A tryptophan, one of a pair in a short loop, stood out at this site on the target, an MbnP-like domain-containing copper-binding protein from Flavobacteriales.

Target sequence: MKIPFTPLKHLGICALVLLLATAGCTRQKDAEIRIAYDVVWNGSPYEVGESAPDVQGRPVQLERLECYVSDFAIHDVDEGWLPIDTVARIDFSKDDAHAVLTIPGEGDRTIDGLRMGLGVPEDRNVDVDPASYTDPDHPLGYTGSAGLHWGWAAGYIFSVYEGRLLTEPNTLFTYHAGDDLTFRTTELMWEEPWLLECGSKDHNITLVLDAYECLHGVNDTIDPEIDPETHTGNNLPLAIRWVDLYQNAWSIQP

Starting nanobody: QVQLQESGGGLVQAGGSLRLSCVASGRIDEAHGMVWFRQAPGKERKFVAAILYDFTKYAESVKGRFTISRDNAKNTVHLQMNSLKPEDTAVYYCHSKYWRTNDEYWGKGTQVTVSS

A model of the two together, with the target as the first chain:
């Protein structure tokens, strides 16, 4: 007499698989990813205020490097892009700038990418008073915007890239990008996907901006002696050139 | 110091048009954001339209009906209001801010009344 173990083994396997899946999801705790920011100059560590050589070897000294990032999304290898409604303001002269992405506790995820908007989306940049935020330290709030809301006509300034060439005399440069025409999106993928467990708060990602690449791209170079200034509206072609370089100057340490 | 003076308000029937003007008494240029706001009785001030350099923004409720423009030679900003509706009834304020500083200026307002 051969007793069929097959039905019980199949039920045991199915029950074990269901228990593992439900155990992971029964906690229903949101996960968090901490986003840190770093700046480099042509691949080397850099601090705002330091002198570093441009493509001609001229010393460049950045004095301000600030931006907004928004419209985050994570790439789940199974579900695709998952939007995360977070806005952050970065001041690269500060040691402790970061954001926290809260991912709904809907199961473990395997992720291999991050997407973000470079700027403030239009729906948060028209008819907005920073003082109307109940948390004044919100990145778009009265204090948290740190003076980057330039009035109702200009809205929020998306990026500030200011400094000087240390020439005789010094050449000042100022690249301010704002308005919807300078909004960009960047997608940053990595080769080795990793597990984001439900309720995890231990994951860190570092976003790296290469400030050299903001002036020096494959198809364009901005020379501050020739093109020293844009506030977007007064020189839109230069603002477009700058944000196109800036869009490609980001990398990720997952 | 800049002082702003609005004019061109009045009573108009629904479907009609008005043209508001805002004249600045001090130096302003294209780098000053110029904005029209409006405030109906008992309501909060609402954004209407803005111009900075040649870029314009409009509240959704007025898009396609209102046009903001600047006359730099006359130090003046205009709001052309077409296809007016009773809900456009408000005091309209001119506002100016230089984008590099917190210097901002307000006019005293001009009344627009749209009858049905």
């Amino acid at each position: 007499m051969k007793i069929p173990f097959t039905p019980l083994k199949h039920l045991g396997i199915c029950a074990l698989v269901l228990l593992l899946a439900t155990a992971g999801c029964t906690r229903q705790k949101d996960a968090e990813i901490r986003i840190a920011y770093d700046v480099v100059w042509n691949g080397s560590p850099y601090e705002v205020g330091e002198s570093a050589p441009d493509v001609q070897g001229r010393p460049v000294q950045l004095e301000r490097l600030e931006c907004y990032v928004s419209d985050f999304a994570i790439h789940d290898v199974d579900e695709g892009w998952l939007p995360i409604d977070t806005v952050a303001r970065i001041d690269f002269s500060k040691d402790d700038a970061h954001a926290v992405l809260t991912i709904p506790g809907e199961g473990d995820r395997t992720i291999d990418g991050l997407r973000m908007g470079l700027g403030v989306p239009e729906d948060r940049n028209v008819d907005v008073d920073p003082a109307s935020y109940t948390d004044p330290d919100h990145p778009l709030g009265y204090t948290g915007s740190a003076g980057l809301h330039w009035g109702w006509a200009a809205g929020y300034i998306f990026s500030v890239y200011e400094g000087r060439l240390l020439t005789e005399p010094n050449t000042l440069f100022t690249y301010h990008a704002g308005d919807d025409l300078t909004f960009r999106t960047t997608e940053l993928m990595w080769e080795e996907p990793w597990l984001l467990e439900c309720g995890s708060k231990d994951h860190n990602i570092t976003l790296v901006l290469d400030a050299y690449e903001c002036l020096h791209g494959v198809n364009d170079t901005i020379d501050p002696e020739i093109d020293p200034e844009t506030h977007t509206g007064n020189n839109l072609p230069l603002a477009i050139r700058w944000v196109d370089l800036y869009q490609n100057a980001w990398s990720i340490q997952p | 110091q800049v002082q702003l003076q609005e004019s061109g308000g009045g009573l108009v029937q629904a479907g009609g048009s008005l043209r508001l003007s805002c004249v600045a008494s001090g130096r302003i240029d294209e780098a000053h954001g110029m904005v029209w706001f409006r405030q109906a009785p008992g309501k909060e001030r609402k954004f209407v339209a803005a111009i900075l350099y040649d870029f314009t923004k409009y509240a959704e409720s007025v898009k396609g009906r209102f046009t903001i423009s600047r006359d730099n030679a006359k130090n003046t900003v205009h709001l052309q209001m077409n296809s007016l509706k009773p809900e456009d009834t408000a005091v309209y304020y001119c506002h100016s801010k230089y984008w590099r500083t917190n210097d901002e200026y307000w006019g005293k307002g001009t009344q627009v009344t749209v009858s049905s």

Every statement about binding here is a prediction drawn from computed structures, with nothing measured. Numbering runs sequentially along each chain, not by an antibody scheme.

The first mutant changed the binder's valine 35 to proline, in CDR1. The starting nanobody had no reliable pose, so Val35 had no assignable contacts. In a word, the prediction was worse. The mutant found no reliable pose either, leaving the cause open.

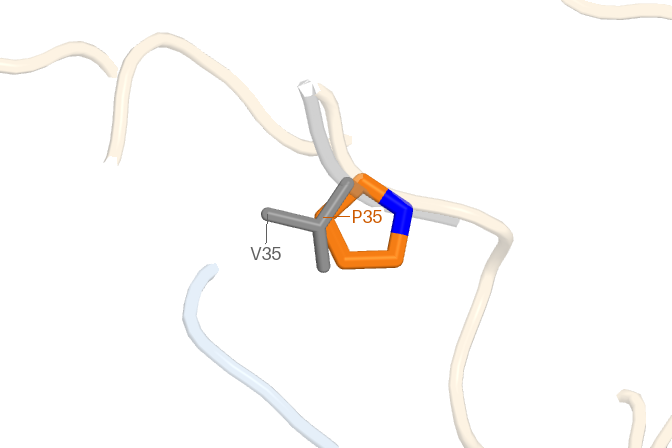
Valine 35 to proline, overlaid, with no target residue near enough to draw; close-ups show old side chains in gray, new ones in orange and target residues in blue. Here and below, any dashes link polar atoms that lie close in one sampled model; some don't hold up in repeat predictions, and the text doesn't count them.

Next came leucine 52 to valine, in CDR2, again without known contacts. Modelled binding moved downward relative to the starting design. The shorter side chain may have offered less packing surface, but no trustworthy pose emerged to show it.

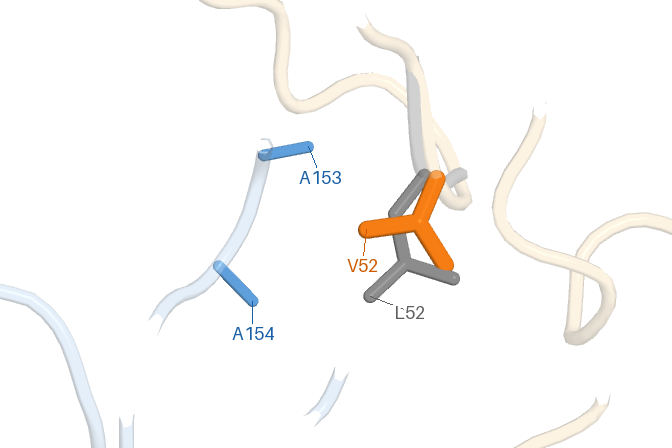
Leucine 52 to valine, overlaid, beside target Ala153 and Ala154.

Arginine 100 to leucine altered a CDR3 residue that likewise had no defined partner. The prediction classed this mutant as affinity-enhancing, and it became the running best. A credible pose appeared, with Leu100 against the target's Trp150. A hydrophobic side chain plausibly suited that ring better than a long, charged one.

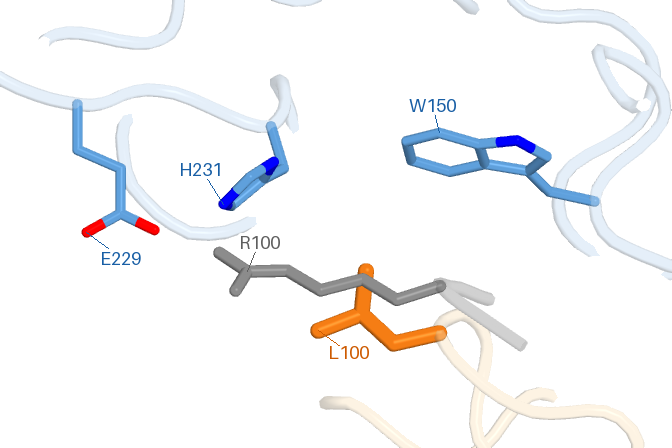
Arginine 100 to leucine, with target Trp150, Glu229 and His231.

In CDR2, Tyr53 now rested on the target's Gly233 and Asn234. Tyrosine 53 to asparagine was predicted to leave a much poorer binder than the running best. The pose became uncertain, perhaps because a small amide could not cover that loop as a flat ring did.

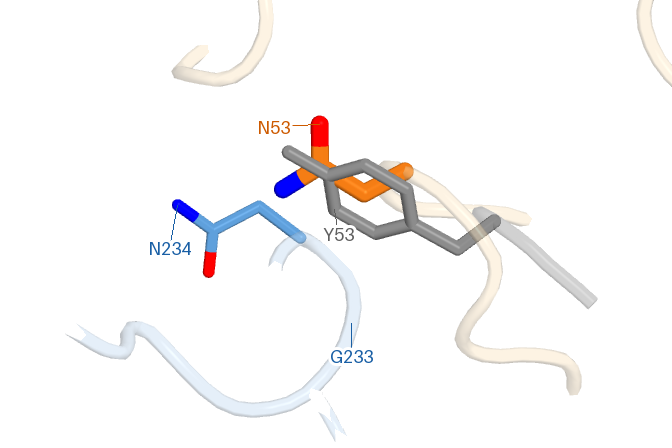
Tyrosine 53 to asparagine, with target Gly233 and Asn234.

Lysine 57 to histidine replaced a CDR2 residue that hydrogen-bonded to the target backbone at Asn125, Ala153 and Ala154. Binding was expected to go down sharply. No dependable pose remained; histidine, shorter and mostly uncharged, probably could not stand in for lysine's far-reaching amine.

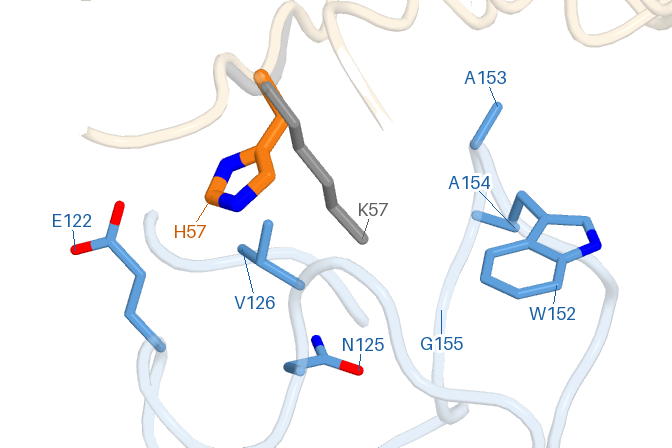
Lysine 57 to histidine, overlaid, with target residues including Asn125, Ala153 and Ala154.

Histidine 95 to leucine changed a CDR3 residue that made no consistent contact with the target. The computed verdict was far worse. The model could no longer place the binder with confidence. The contacts did not explain this, though His95 may have supported the nanobody's own structure.

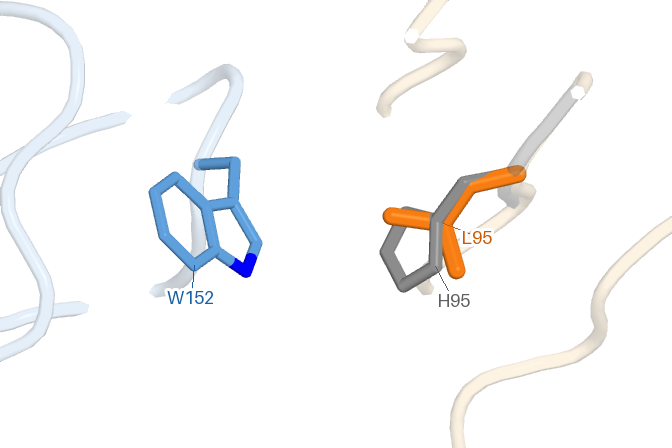
Histidine 95 to leucine, overlaid, near target Trp152.

Valine 35 to tyrosine revisited CDR1, where Val35 now lay against the target's Trp152. Modelled binding fell steeply, and no convincing pose survived. I suspect tyrosine crowded the space the indole needed. Proline had also fared worse here, so compactness alone seemed insufficient.

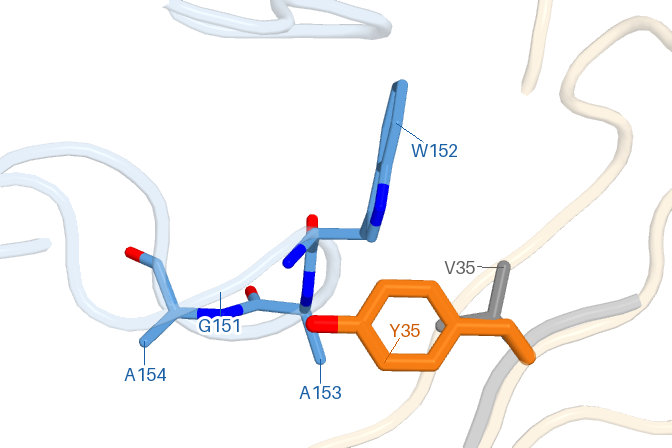
Valine 35 to tyrosine, overlaid, with target Gly151 through Ala154.

Glycine 33 to aspartate added a side chain where CDR1 only grazed the target's Ala153. The mutant was predicted to be affinity-enhancing and became the running best, retaining Leu100. Asp33 packed on target Gly151 and Ala153 and hydrogen-bonded to the backbone of Trp152 and Ala153, probably because a short carboxylate suited the loop's exposed amides.

The pose also shifted. The binder's Ala50 gained contact with target Trp152, Tyr53 with His231, and Lys57 with Ala153. Meanwhile its Leu52 left target Ala153, and its Lys57 gave up hydrogen bonds to Asn125 and Ala154.

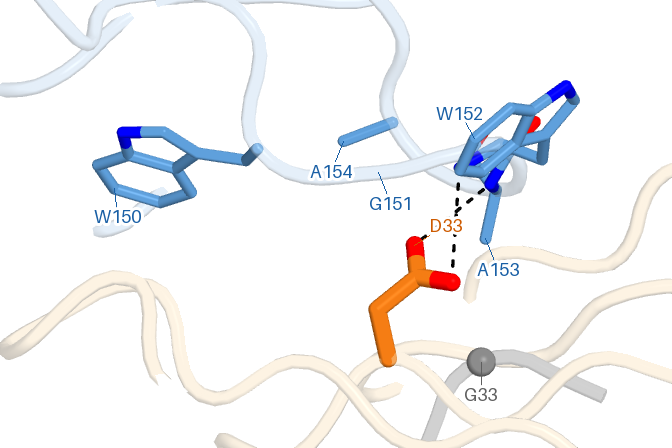
Glycine 33 to aspartate, with target Trp150 through Ala154.

Tryptophan 99 to glutamate replaced a CDR3 ring that touched the target's Trp150, His176 and His231. The model predicted a much poorer binder. Glu99 kept only Trp150, suggesting that this aromatic cluster needed a broad ring. Elsewhere, the binder's Tyr53 lost target His231 and its Lys57 lost a salt bridge to Asp179. New contacts from binder Asp33 to target Trp152, and from Lys57 to the Asn125 backbone, did not compensate.

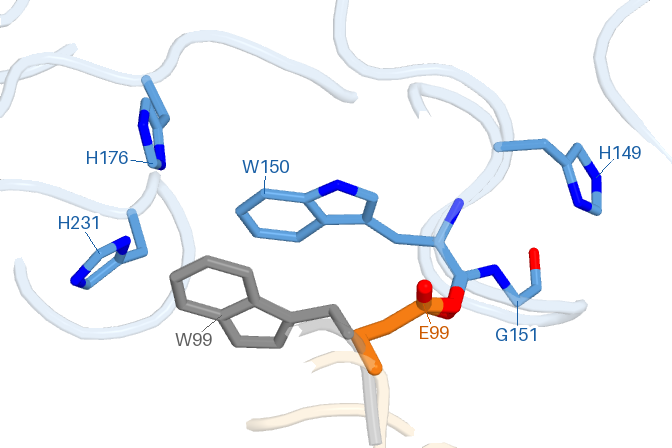
Tryptophan 99 to glutamate, with target residues including Trp150, His176 and His231.

Leucine 52 to phenylalanine enlarged a CDR2 residue that by then packed only on the target's Ala154. Binding was expected to go up substantially, and this edit joined Leu100 and Asp33 in the running best. Phe52 reached target Trp150 and Ala153 as well as Ala154. The ring apparently filled space that leucine had left open, consistent with the earlier decline for the smaller valine.

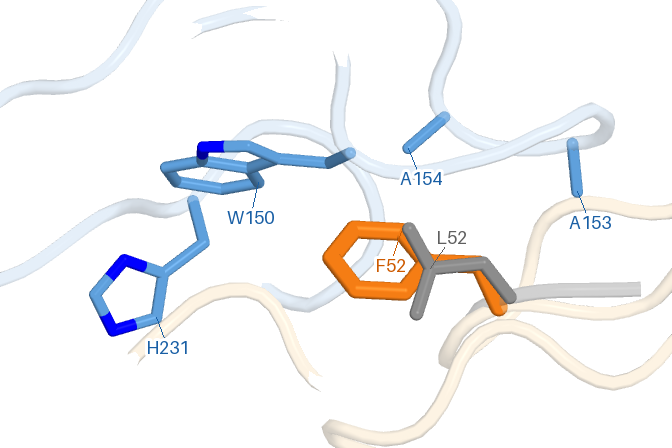
Leucine 52 to phenylalanine, with target Trp150, Ala153, Ala154 and His231.

Tryptophan 99 to glutamate was then tried on this background, where Trp99 still met the target's Trp150, His176 and His231. The prediction, in short, was far worse. This time no reliable pose formed, so the binder's Phe52 apparently could not make up for the missing indole.

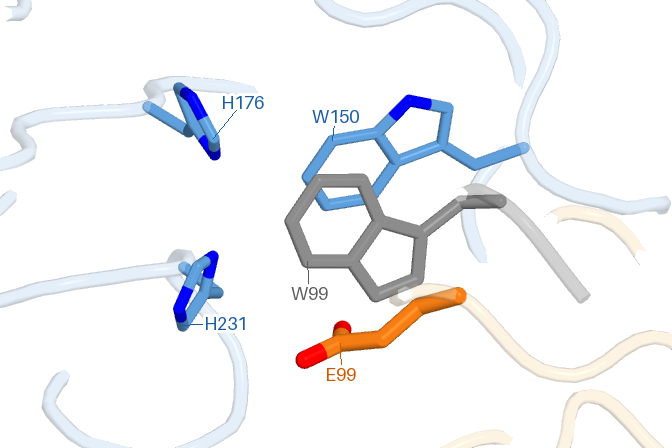
Tryptophan 99 to glutamate in the Phe52 background, with target Trp150, His176 and His231.

Tyrosine 53 to tryptophan enlarged the ring lying on the target's His231, Gly233 and Asn234. Modelled binding moved downward. Trp53 kept Gly233 and Asn234 but lost His231. Taken with the larger drop for asparagine, this suggested that a ring mattered here and that tyrosine's shape fitted better.

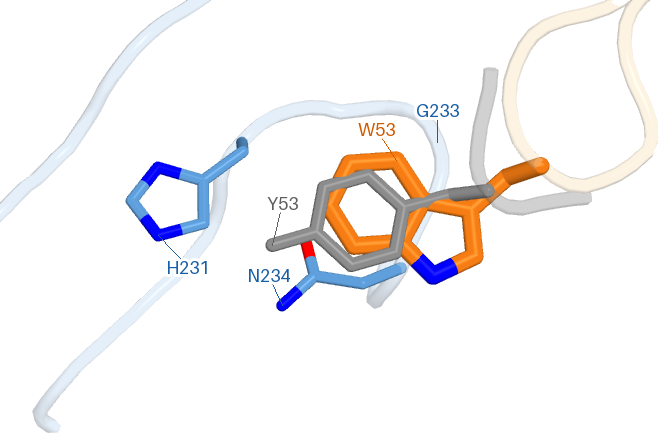
Tyrosine 53 to tryptophan, with target His231, Gly233 and Asn234.

Aspartate 33 to glutamate lengthened a side chain that now packed on target Trp150, Gly151 and Ala153 and hydrogen-bonded to the backbone from Trp152 through Ala154. The prediction classed it as strongly affinity-reducing. Glu33 packed on Gly151 and Trp152, and of those hydrogen bonds it lost the one to Ala154.

The pose shifted, and the binder's Phe52 came away from target Trp150, Ala153 and Ala154. Binder Phe55 moved onto those alanines, and Asp54 onto target Gly233. With the charge unchanged, the extra methylene had probably pushed the binder out of register.

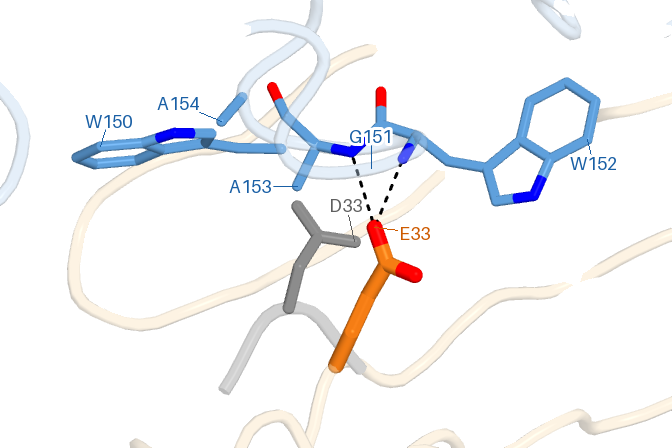
Aspartate 33 to glutamate, with target Trp150 through Ala154.

Aspartate 54 to serine changed a CDR2 residue whose main chain hydrogen-bonded to that of the target's Gly233. Predicted binding was essentially unchanged, and the running best stood. Ser54 still bonded to the Gly233 backbone, so the acid seemed dispensable.

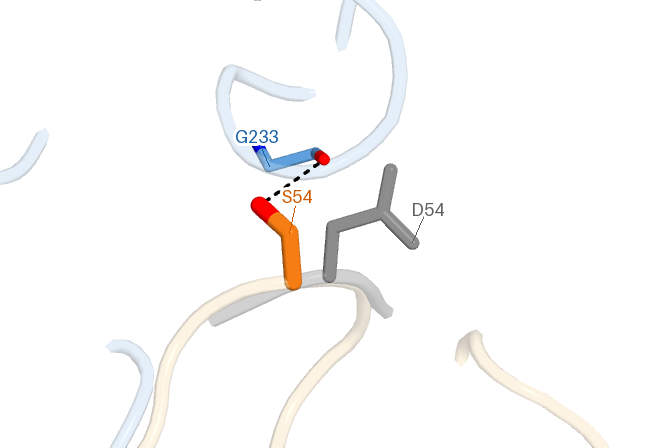
Aspartate 54 to serine, with target Gly233.

Aspartate 54 to glutamate put a longer acid at that same main-chain contact. Binding was expected to stay about flat, and the edit was not carried forward. Glu54 preserved the hydrogen bond and added packing on target Gly233. Backbone placement seemed to count for more than side-chain identity.

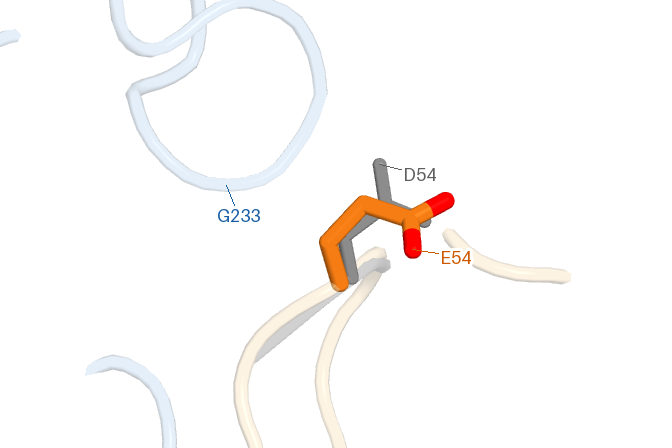
Aspartate 54 to glutamate, with target Gly233.

Phenylalanine 52 to serine removed the ring from the target's Trp150, Ala153 and Ala154. The computed outcome was far worse. Ser52 merely brushed the alanines, and the binder's Trp99 lost target His176. As with valine, a smaller side chain seemed unable to fill this hydrophobic space.

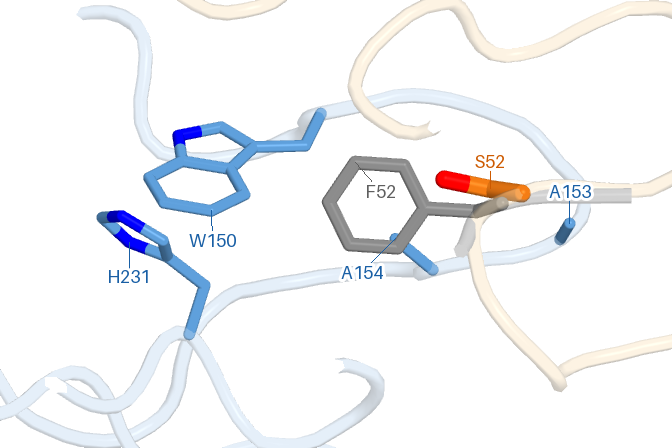
Phenylalanine 52 to serine, with target Trp150, Ala153, Ala154 and His231.

The best design overall combined arginine 100 to leucine, glycine 33 to aspartate and leucine 52 to phenylalanine. It was predicted to bind far better than the start, with a confidently modelled interface.

Final nanobody: QVQLQESGGGLVQAGGSLRLSCVASGRIDEAHDMVWFRQAPGKERKFVAAIFYDFTKYAESVKGRFTISRDNAKNTVHLQMNSLKPEDTAVYYCHSKYWLTNDEYWGKGTQVTVSS

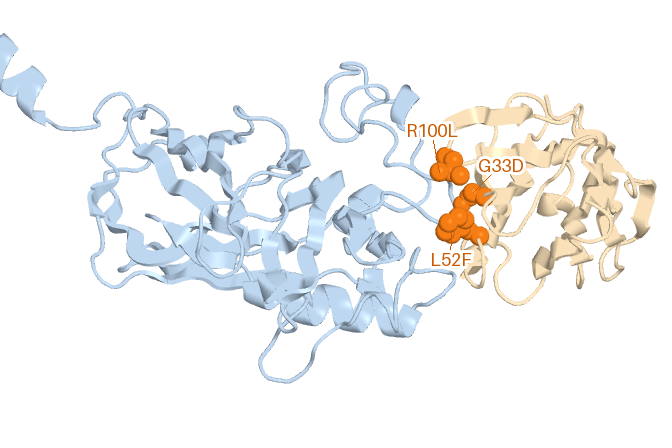
The final complex, target in pale blue and binder in pale orange, with the side chains at 33, 52 and 100 as orange spheres.

The predictions favored a binder that gripped the target's loop from Trp150 to Ala154. That took a short acid at binder position 33 for the loop backbone, phenylalanine at 52 over Trp150 and the alanines, and tryptophan at 99 against Trp150, His176 and His231. Valine at 35 cradled target Trp152 alongside the binder's Phe37, Phe47 and Ala50, which were never varied. Tyrosine at 53 covered the target's His231, Gly233 and Asn234, and lysine at 57 reached its Ala153 backbone and Asp179.

Leucine at binder position 100 and histidine at 95 were also favored, though neither was among the final contacts, while 54 accepted aspartate, serine or glutamate. The predictions argued against a longer acid at 33, proline or a bulky ring at 35, small residues at 52, asparagine or tryptophan at 53, histidine at 57, leucine at 95 and glutamate at 99.